Scientist: One serine on a target helix is surrounded by four residues of our antibody Fv. The target is a bacterial thiamin/hydroxymethyl pyrimidine-binding YkoF putative domain-containing protein.

Target: MLITAQFSIYPLKVENYGDYVYDTVRIVKSFGLDVTVGPTSSVTYGDSELIFKAFNEVMRQFEGKVHFVFVITLSNACPKP

Starting Fv: VH: EVQLVESGGGLVQPGGSLRLSCAASGYSSDAYLMNWVRQAPGKGLEWMGWISNVSGIAIYADSVKGRFTFSLDTSKSTAYLQMNSLRAEDTAVYYCARDDLTRHEEYWGQGTLVTVSS VL: DIQMTQSPSSLSASVGDRVTITCKASQNINSDLAWYQQKPGKAPKALIYSASKLQSGVPYRFSGSGSGTDFTLTISSLQPEDFATYYCQQDYALPYTFGQGTKVEIK

Folding the sequences together gives this model.
């Protein structure tokens, strides 16, 4: 189904926070998804199965490298951004 | 460090087909984009698209969409570019460029020349 | 498509000069801009990613700045090995597009 996903990642106890935020966006884009980067969070729109695969890949790439909080808000009620 | 070597370039007639290979060696990350970029003689760089090793999704520039196909064989660490319905304007040096998504490293091959001429 | 326009198309400078190359995007690309160096007969080499972040192994005389639509590559003290054509590329939105290039010649 088509959804809008707002997401942000909060790497814990690291000096290079911006690198993980940058990498997260690039990984999501690598699934063919457009990403709008805001000051506190990012937004993508697309098929829910594809978006969940992208988010799972973000977590897999950071597994064992950094502890994080990944905040995700999903809606099927938003128009395409 | 990743090293890329393109191969398969050569002379081909208009309407013909050609398959380029991009073989990777050395250390590699888990997630990357394999870009294809071409450069016509004396001209600038043209991005042709990429294929992602983690999603399997290929994205094509309009100039090649429908005629060119990207693929990956991860067991051989090799990317392929299948070119069909070749035209004279496809004459260029073809580069593969690997963009590692979490290492902030970008690797380029040396390029292979494709000449489309009668 | 996002058009990337570089200025100047070419320039000549002396060893030790400060060189500035600009790149203008046809719409906002945030900081999603890379700079490449290409020497004659060679593949491009990545210099800068994310507008201002230096690639590993790139000399500190290279720096990038800008956001939105206006971006600059600066070589603080030009060296003989900096003879090359420089390209910007946006990776904000598909298709990823290159600027037309800036040729730097040393007098």
């Amino acid at each position: 189904m088509l959804i809008t996903a707002q997401f942000s990642i909060y790497p814990l106890k690291v000096e290079n926070y911006g690198d993980y935020v940058y990498d997260t966006v690039r990984i999501v884009k690598s699934f063919g998804l457009d990403v709008t980067v805001g000051p506190t969070s990012s937004v993508t729109y697309g098929d829910s199965e594809l978006i969940f695969k992208a988010f799972n890949e973000v977590m897999r790439q950071f597994e064992g490298k950094v502890h994080f909080v990944f905040v995700i808000t999903l809606s099927n009620a938003c128009p395409k951004p | 460090e990743v090293q890329l070597v393109e191969s398969g370039g050569g002379l081909v007639q208009p309407g013909g087909s050609l398959r380029l290979s991009c073989a990777a060696s050395g250390y590699s990350s888990d997630a990357y984009l394999m870009n294809w970029v071409r450069q016509a003689p004396g001209k600038g760089l043209e991005w042709m698209g990429w294929i992602s090793n983690v999603s399997g999704i290929a994205i094509y520039a309009d100039s090649v969409k429908g005629r060119f196909t990207f693929s990956l064989d991860t067991s051989k660490s090799t990317a392929y570019l299948q070119m069909n319905s070749l035209r004279a304007e496809d004459t260029a040096v073809y580069y593969c460029a690997r963009d590692d998504l979490t290492r902030h490293e970008e690797y380029w091959g040396q390029g292979t020349l494709v000449t489309v001429s009668s | 498509d996002i058009q990337m326009t570089q200025s100047p198309s070419s320039l000549s400078a002396s060893v030790g000069d400060r060189v500035t190359i600009t790149c203008k995007a046809s719409q906002n690309i945030n900081s999603d801009l890379a700079w490449y160096q290409q020497k004659p007969g060679k593949a491009p080499k990545a210099l800068i990613y994310s507008a201002s972040k230096l690639q590993s192994g790139v000399p500190y005389r290279f720096s990038g700045s800008g956001s939105g639509t206006d971006f600059t590559l600066t070589i603080s003290s030009l060296q003989p090995e900096d003879f090359a054509t420089y390209y910007c590329q946006q990776d904000y939105a598909l298709p990823y597009t290159f600027g037309q290039g800036t040729k730097v010649e040393i007098k």

Colleague: That is target Ser30. All structures and binding outcomes here are computed predictions, with nothing measured experimentally. Antibody residues are marked heavy or light, and unmarked ones are the target's. Numbering runs sequentially along each chain.

Scientist: In CDR-H2, heavy Ser52 touches Ser30, heavy Val54 meets Phe31 and Glu57, and heavy Ser55 touches Phe31 and hydrogen-bonds to Ser30's backbone. Does the Fv bind better with heavy p.Ser52Glu + p.Val54Ile + p.Ser55Thr?

Colleague: No, it is predicted to bind far worse, with no reliable placement on the target. Three larger side chains may crowd the helix.

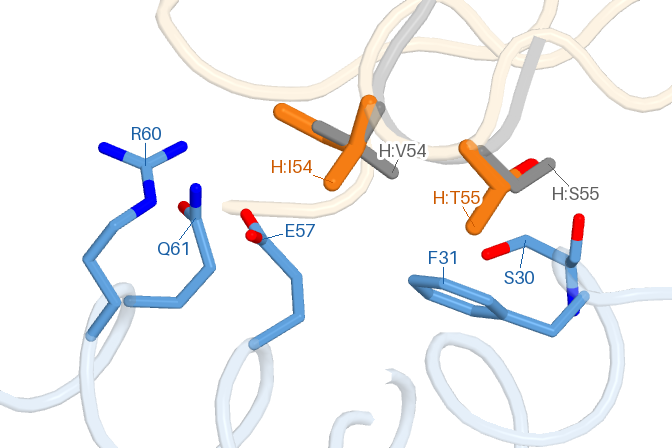
Heavy p.Val54Ile + p.Ser55Thr overlaid on the earlier pose near Ser30, Phe31 and Glu57, with old side chains gray, new ones orange and target residues blue. These views use one predicted model apiece and draw its polar contacts as dashes; the text follows the consensus of the predictions, so the two can differ.

Scientist: Light Tyr49, in the framework, rests against Tyr22. Does light p.Tyr49Ala retain, exceed or fall short of the starting design's binding?

Colleague: It falls far short in the prediction. No dependable bound arrangement emerges, suggesting that the aromatic contact helps seat the antibody.

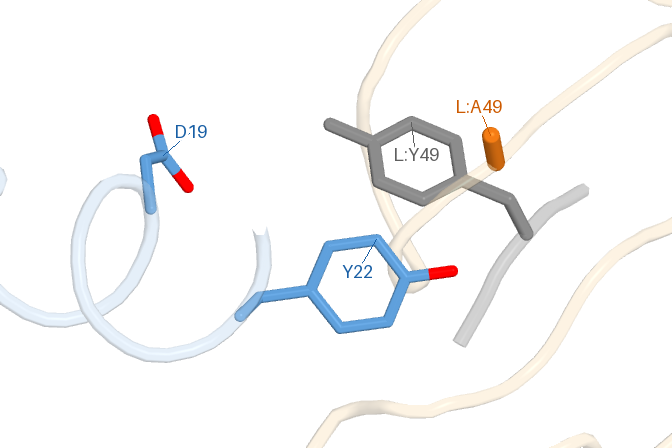
Light p.Tyr49Ala beside target Asp19 and Tyr22.

Scientist: Heavy Asp30 grazes Arg60 and Gln61, heavy Thr102 contacts Asp23 and Gln61, and light Ser50 meets Tyr22. Does heavy p.Asp30Tyr + heavy p.Thr102Lys + light p.Ser50Ile hold on more tightly?

Colleague: Seemingly not; its modelled grip loosens greatly. The lysine hydrogen-bonds to Gln61's backbone but approaches Lys65, and heavy His104 loses packing against Asp19 and Asp23. Repulsion between the lysines may contribute.

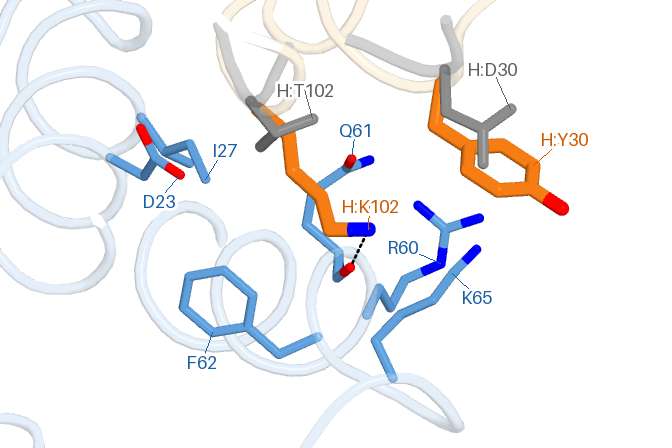
Heavy p.Asp30Tyr + p.Thr102Lys near target Arg60, Gln61 and Lys65.

Scientist: Heavy Leu101 in CDR-H3 lies against Arg26 and Ile27, while light Asn30 skims Val37. How does heavy p.Leu101Tyr + light p.Asn30Phe change affinity?

Colleague: It probably lowers it, and the predicted drop is large. The tyrosine also reaches Ser30 and the phenylalanine settles against Val37, but heavy Ala31 and heavy Thr102 lose Gln61. The rings may shift the whole fit.

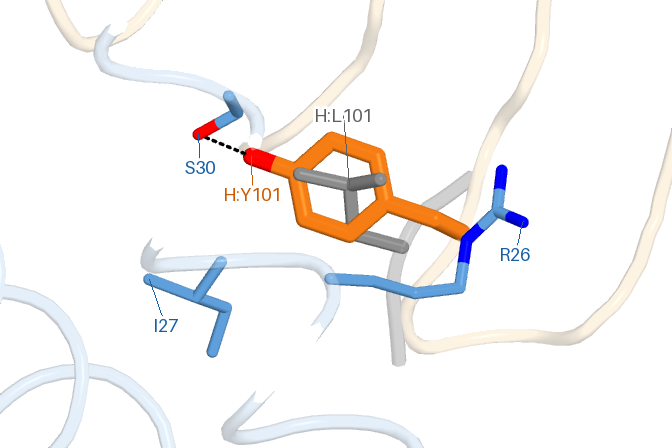
Heavy p.Leu101Tyr with target Arg26, Ile27 and Ser30.

Scientist: Heavy Asp100 only brushes Arg26. How does the heavy p.Asp100Gly mutant compare with the current lead in affinity?

Colleague: It matches it closely in the prediction and is not kept. Glycine's backbone hydrogen-bonds to Arg26, so this acidic side chain appears dispensable.

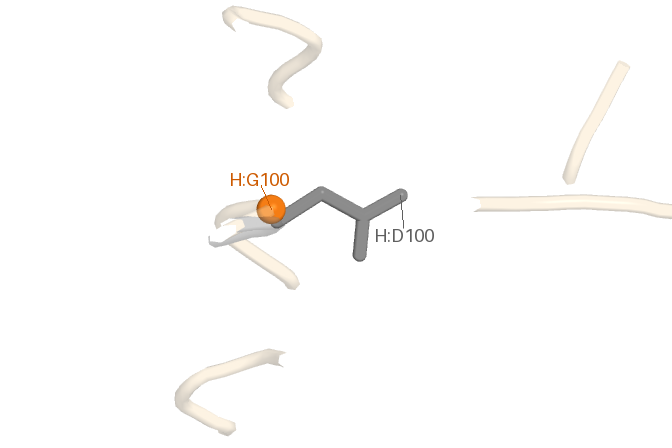
Heavy p.Asp100Gly, with no target residue near enough to draw.

Scientist: Heavy His104 contacts Asp19, Tyr22 and Asp23, hydrogen-bonding to the last. True or false: heavy p.His104Lys would favor binding.

Colleague: False; computed binding is about the same, so histidine stays. Lysine still touches Asp19 and Tyr22 and forms a salt bridge with Asp23, perhaps an even trade for the hydrogen bond.

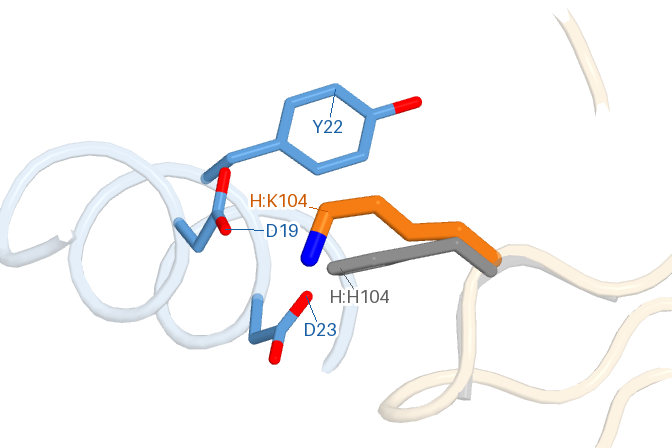
Heavy p.His104Lys facing target Asp19, Tyr22 and Asp23.

Scientist: Heavy Asp99 forms a salt bridge with Arg26, which heavy Leu101 also touches, and heavy Ser55 bonds to Ser30. Is binding better with heavy p.Ser55Tyr + p.Asp99Tyr + p.Leu101Ile?

Colleague: No, far worse by prediction. Heavy Tyr55 reaches Phe31 and Lys53, but the hydrogen bond and salt bridge vanish, and isoleucine makes only glancing contact. The new packing probably cannot repay those losses.

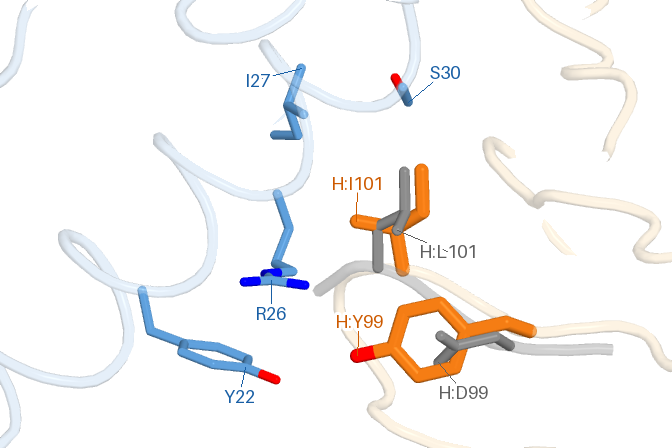
Heavy p.Asp99Tyr + p.Leu101Ile near target Tyr22, Arg26 and Ile27.

Scientist: Heavy Leu33 and heavy Ser52 both meet Ser30, with heavy Leu101 against Arg26 and Ile27. Does heavy p.Leu33Phe + p.Ser52Asp + p.Leu101Pro retain, exceed or fall short of the current lead's binding?

Colleague: It is predicted to fall far short. Its position is too uncertain to read contacts, though bulk and charge beside Ser30, or proline constraining CDR-H3, could be responsible.

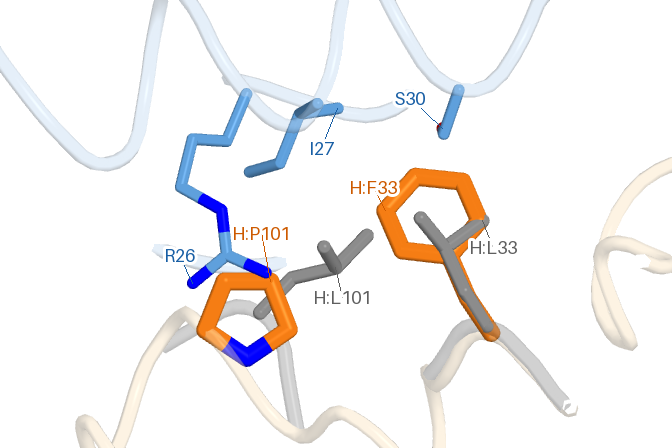
Heavy p.Leu33Phe + p.Leu101Pro overlaid on the earlier pose, with target Arg26, Ile27 and Ser30.

Scientist: Heavy Asp99 pairs with Arg26, and heavy Thr102 touches Asp23 and Gln61. Does heavy p.Asp99His + p.Thr102Asp hold on more tightly?

Colleague: Seemingly not; the computed grip is much looser, and no convincing complex forms. Removing an acid near Arg26 while adding one near Asp23 plausibly spoils the charge match.

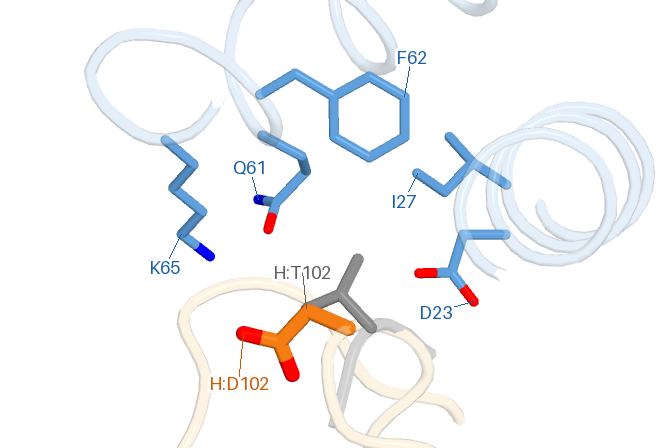
Heavy p.Thr102Asp overlaid on the earlier pose, near target Asp23, Gln61 and Lys65.

Scientist: Heavy Val54 touches Phe31 and Glu57. In CDR-L2, light Ser50 meets Tyr22 and light Lys53 pairs with Asp19. How does heavy p.Val54Pro + light p.Ser50Gly + light p.Lys53Arg change affinity?

Colleague: It probably raises it, by the prediction, and this becomes the current lead. Arginine keeps the salt bridge and leans on Tyr22, which glycine now scarcely reaches. Proline keeps only Glu57, while heavy Ser52 gains a hydrogen bond to Ser30's backbone and heavy Asp30 pairs with Arg60. Either chain could supply the benefit.

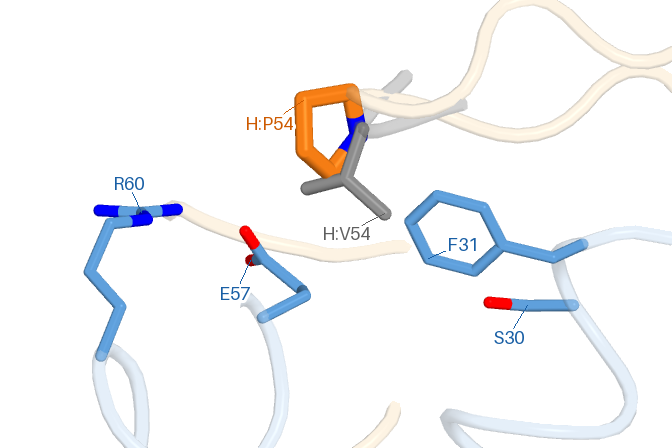
Heavy p.Val54Pro beside target Ser30, Phe31, Glu57 and Arg60.

Scientist: Heavy His104 now touches Asp19 and hydrogen-bonds to Asp23. How does heavy p.His104Arg compare with the current lead?

Colleague: It outperforms it in predicted affinity and is carried forward. Arginine contacts Tyr22 and forms salt bridges with both aspartates. Its broad guanidinium group apparently spans a pair of acids that lysine did not bridge.

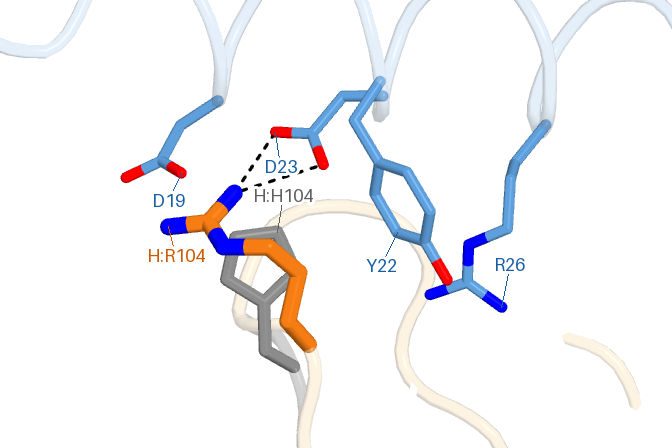
Heavy p.His104Arg facing target Asp19, Tyr22 and Asp23.

Scientist: Heavy Ile57 rests on Phe31, and heavy Leu101 on Arg26 and Ile27. True or false: heavy p.Ile57Val + p.Leu101Phe would favor binding.

Colleague: False; it is expected to disfavor binding. Both positions keep their partners and phenylalanine adds Ser30, but heavy Thr102 loses Gln61 and heavy Arg104 loses Tyr22. The ring may displace its loop neighbors.

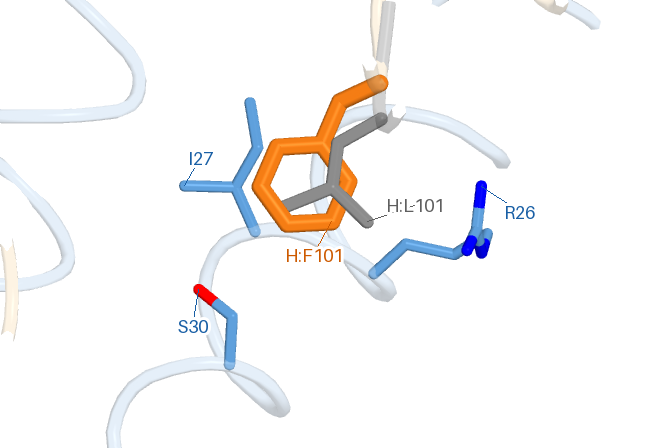
Heavy p.Leu101Phe with target Arg26, Ile27 and Ser30.

Scientist: With heavy Arg104 bridging Asp19 and Asp23, does heavy p.Arg104Gly retain, exceed or fall short of the current lead's binding?

Colleague: Its modelled binding falls short. Glycine makes no lasting contact, which supports the idea that arginine's reach and charge matter here.

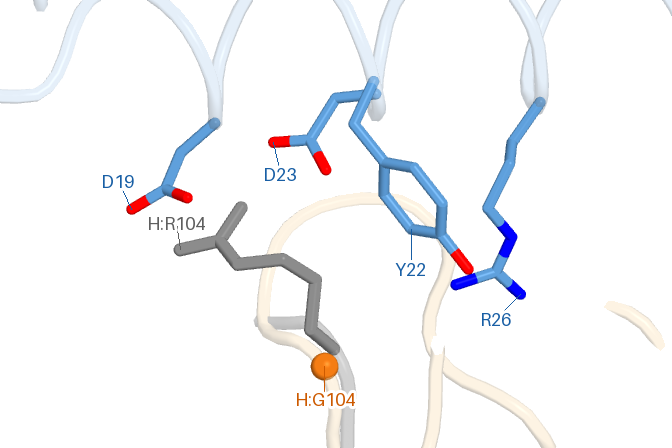
Heavy p.Arg104Gly near target Asp19, Tyr22 and Asp23.

Scientist: Heavy Ser52 sits against Ser30 and bonds to its backbone. Does heavy p.Ser52Thr hold on more tightly?

Colleague: Seemingly not; the predicted grip loosens sharply. Threonine keeps both contacts, yet the hydrogen bonds from heavy Ser55 to Ser30 and from light Tyr92's backbone to Lys29 disappear. One extra methyl group seems enough to disturb this close fit.

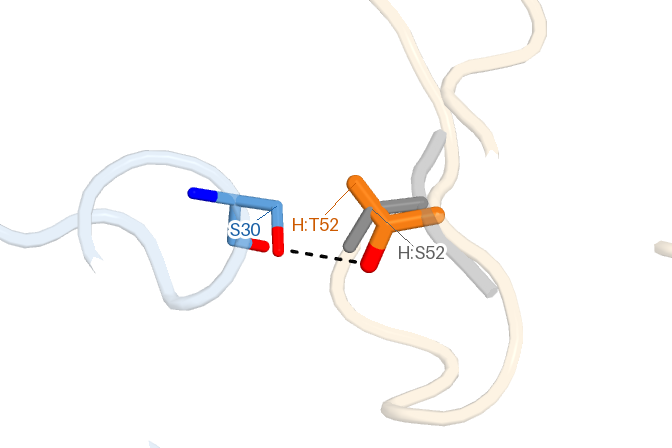
Heavy p.Ser52Thr beside target Ser30.

Scientist: Heavy Ala31 touches Gln61, heavy Trp50 touches Ser30, and light Tyr49 touches Tyr22. How does heavy p.Ala31His + heavy p.Trp50Leu + light p.Tyr49Thr change affinity?

Colleague: Computed affinity drops steeply. Histidine hydrogen-bonds to Ser30 and Glu57, but neither leucine nor threonine keeps hold of the target. Losing both aromatic contacts probably outweighs the new bonds.

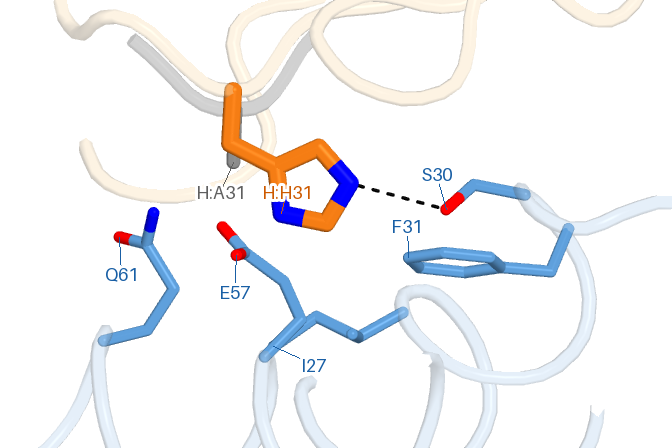
Heavy p.Ala31His among target Ile27, Ser30, Glu57 and Gln61.

Scientist: Neither heavy Asn53 in CDR-H2 nor light Pro95 in CDR-L3 consistently touches the target. How does heavy p.Asn53Ser + light p.Pro95Glu compare with the current lead?

Colleague: It outperforms it in predicted affinity and replaces it. The new residues make no stable contact either, so any effect looks indirect. Nearby, heavy Pro54 gains Phe31, heavy Ile57 gains Leu50 and light Leu94 gains Lys29, perhaps because the loops settle differently.

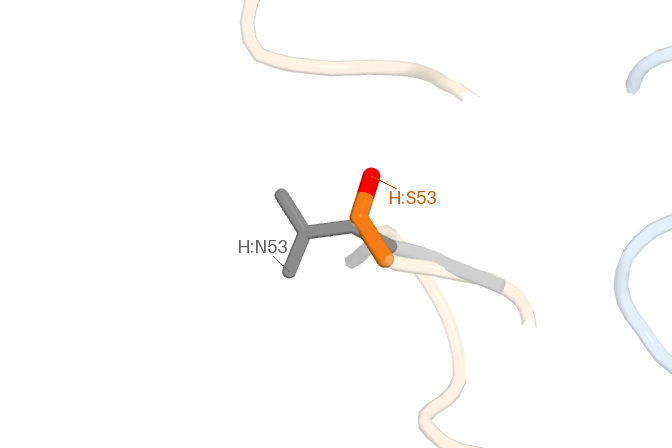
Heavy p.Asn53Ser, with no target residue near enough to draw.

Scientist: Heavy Ser55 bonds to Ser30, heavy Leu101 contacts Arg26, and light Arg53 engages Asp19 and Tyr22. True or false: heavy p.Ser55Met + heavy p.Leu101Trp + light p.Arg53Tyr would favor binding.

Colleague: False; it strongly disfavors modelled binding. Methionine touches Phe31 and Lys53 without the hydrogen bond, and tyrosine loses hold of the target. Tryptophan reaches Ile27 and Gln61, while heavy Arg103 comes close to the like-charged Arg26. Lost polar contacts and repulsion may both count.

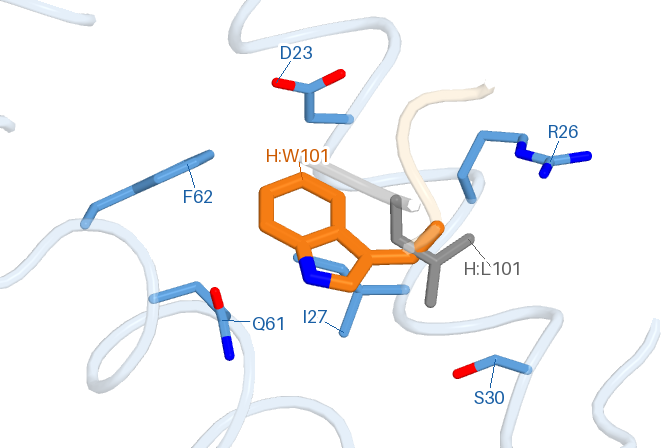
Heavy p.Leu101Trp among target Arg26, Ile27 and Gln61.

Scientist: Which design is best overall?

Colleague: The one carrying heavy p.Asn53Ser + p.Val54Pro + p.His104Arg and light p.Ser50Gly + p.Lys53Arg + p.Pro95Glu. It is predicted to bind far better than the start, with a confidently modelled interface.

Final Fv: VH: EVQLVESGGGLVQPGGSLRLSCAASGYSSDAYLMNWVRQAPGKGLEWMGWISSPSGIAIYADSVKGRFTFSLDTSKSTAYLQMNSLRAEDTAVYYCARDDLTRREEYWGQGTLVTVSS VL: DIQMTQSPSSLSASVGDRVTITCKASQNINSDLAWYQQKPGKAPKALIYGASRLQSGVPYRFSGSGSGTDFTLTISSLQPEDFATYYCQQDYALEYTFGQGTKVEIK

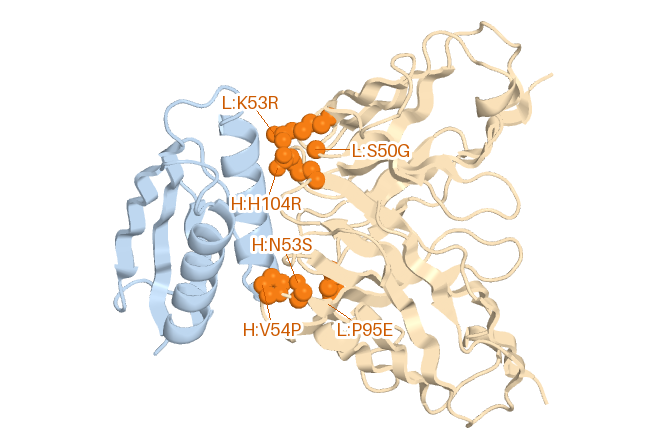
The final complex, with the target pale blue, the antibody pale orange and side chains that differ from the start as orange spheres.

Scientist: What does this target want from a binder?

Colleague: The predictions favor arginine facing Asp19 and Asp23, most clearly at heavy position 104 and possibly at light 53, with aromatic light Tyr49 against Tyr22. Around Ser30 they favor small hydrogen-bonding side chains, heavy Ser52 and probably heavy Ser55, beside hydrophobic heavy Leu33 and heavy Trp50. Acids meet the basic residues: heavy Asp99 pairs with Arg26, light Asp32 with Lys29 and heavy Asp30 with Arg60.

They argue against enlarging heavy Ser52 or stripping light Tyr49 or heavy Arg104. Replacing heavy Leu101 or heavy Asp99, or putting a charge at heavy position 102, also looks unfavorable, although those mutations appear only alongside others.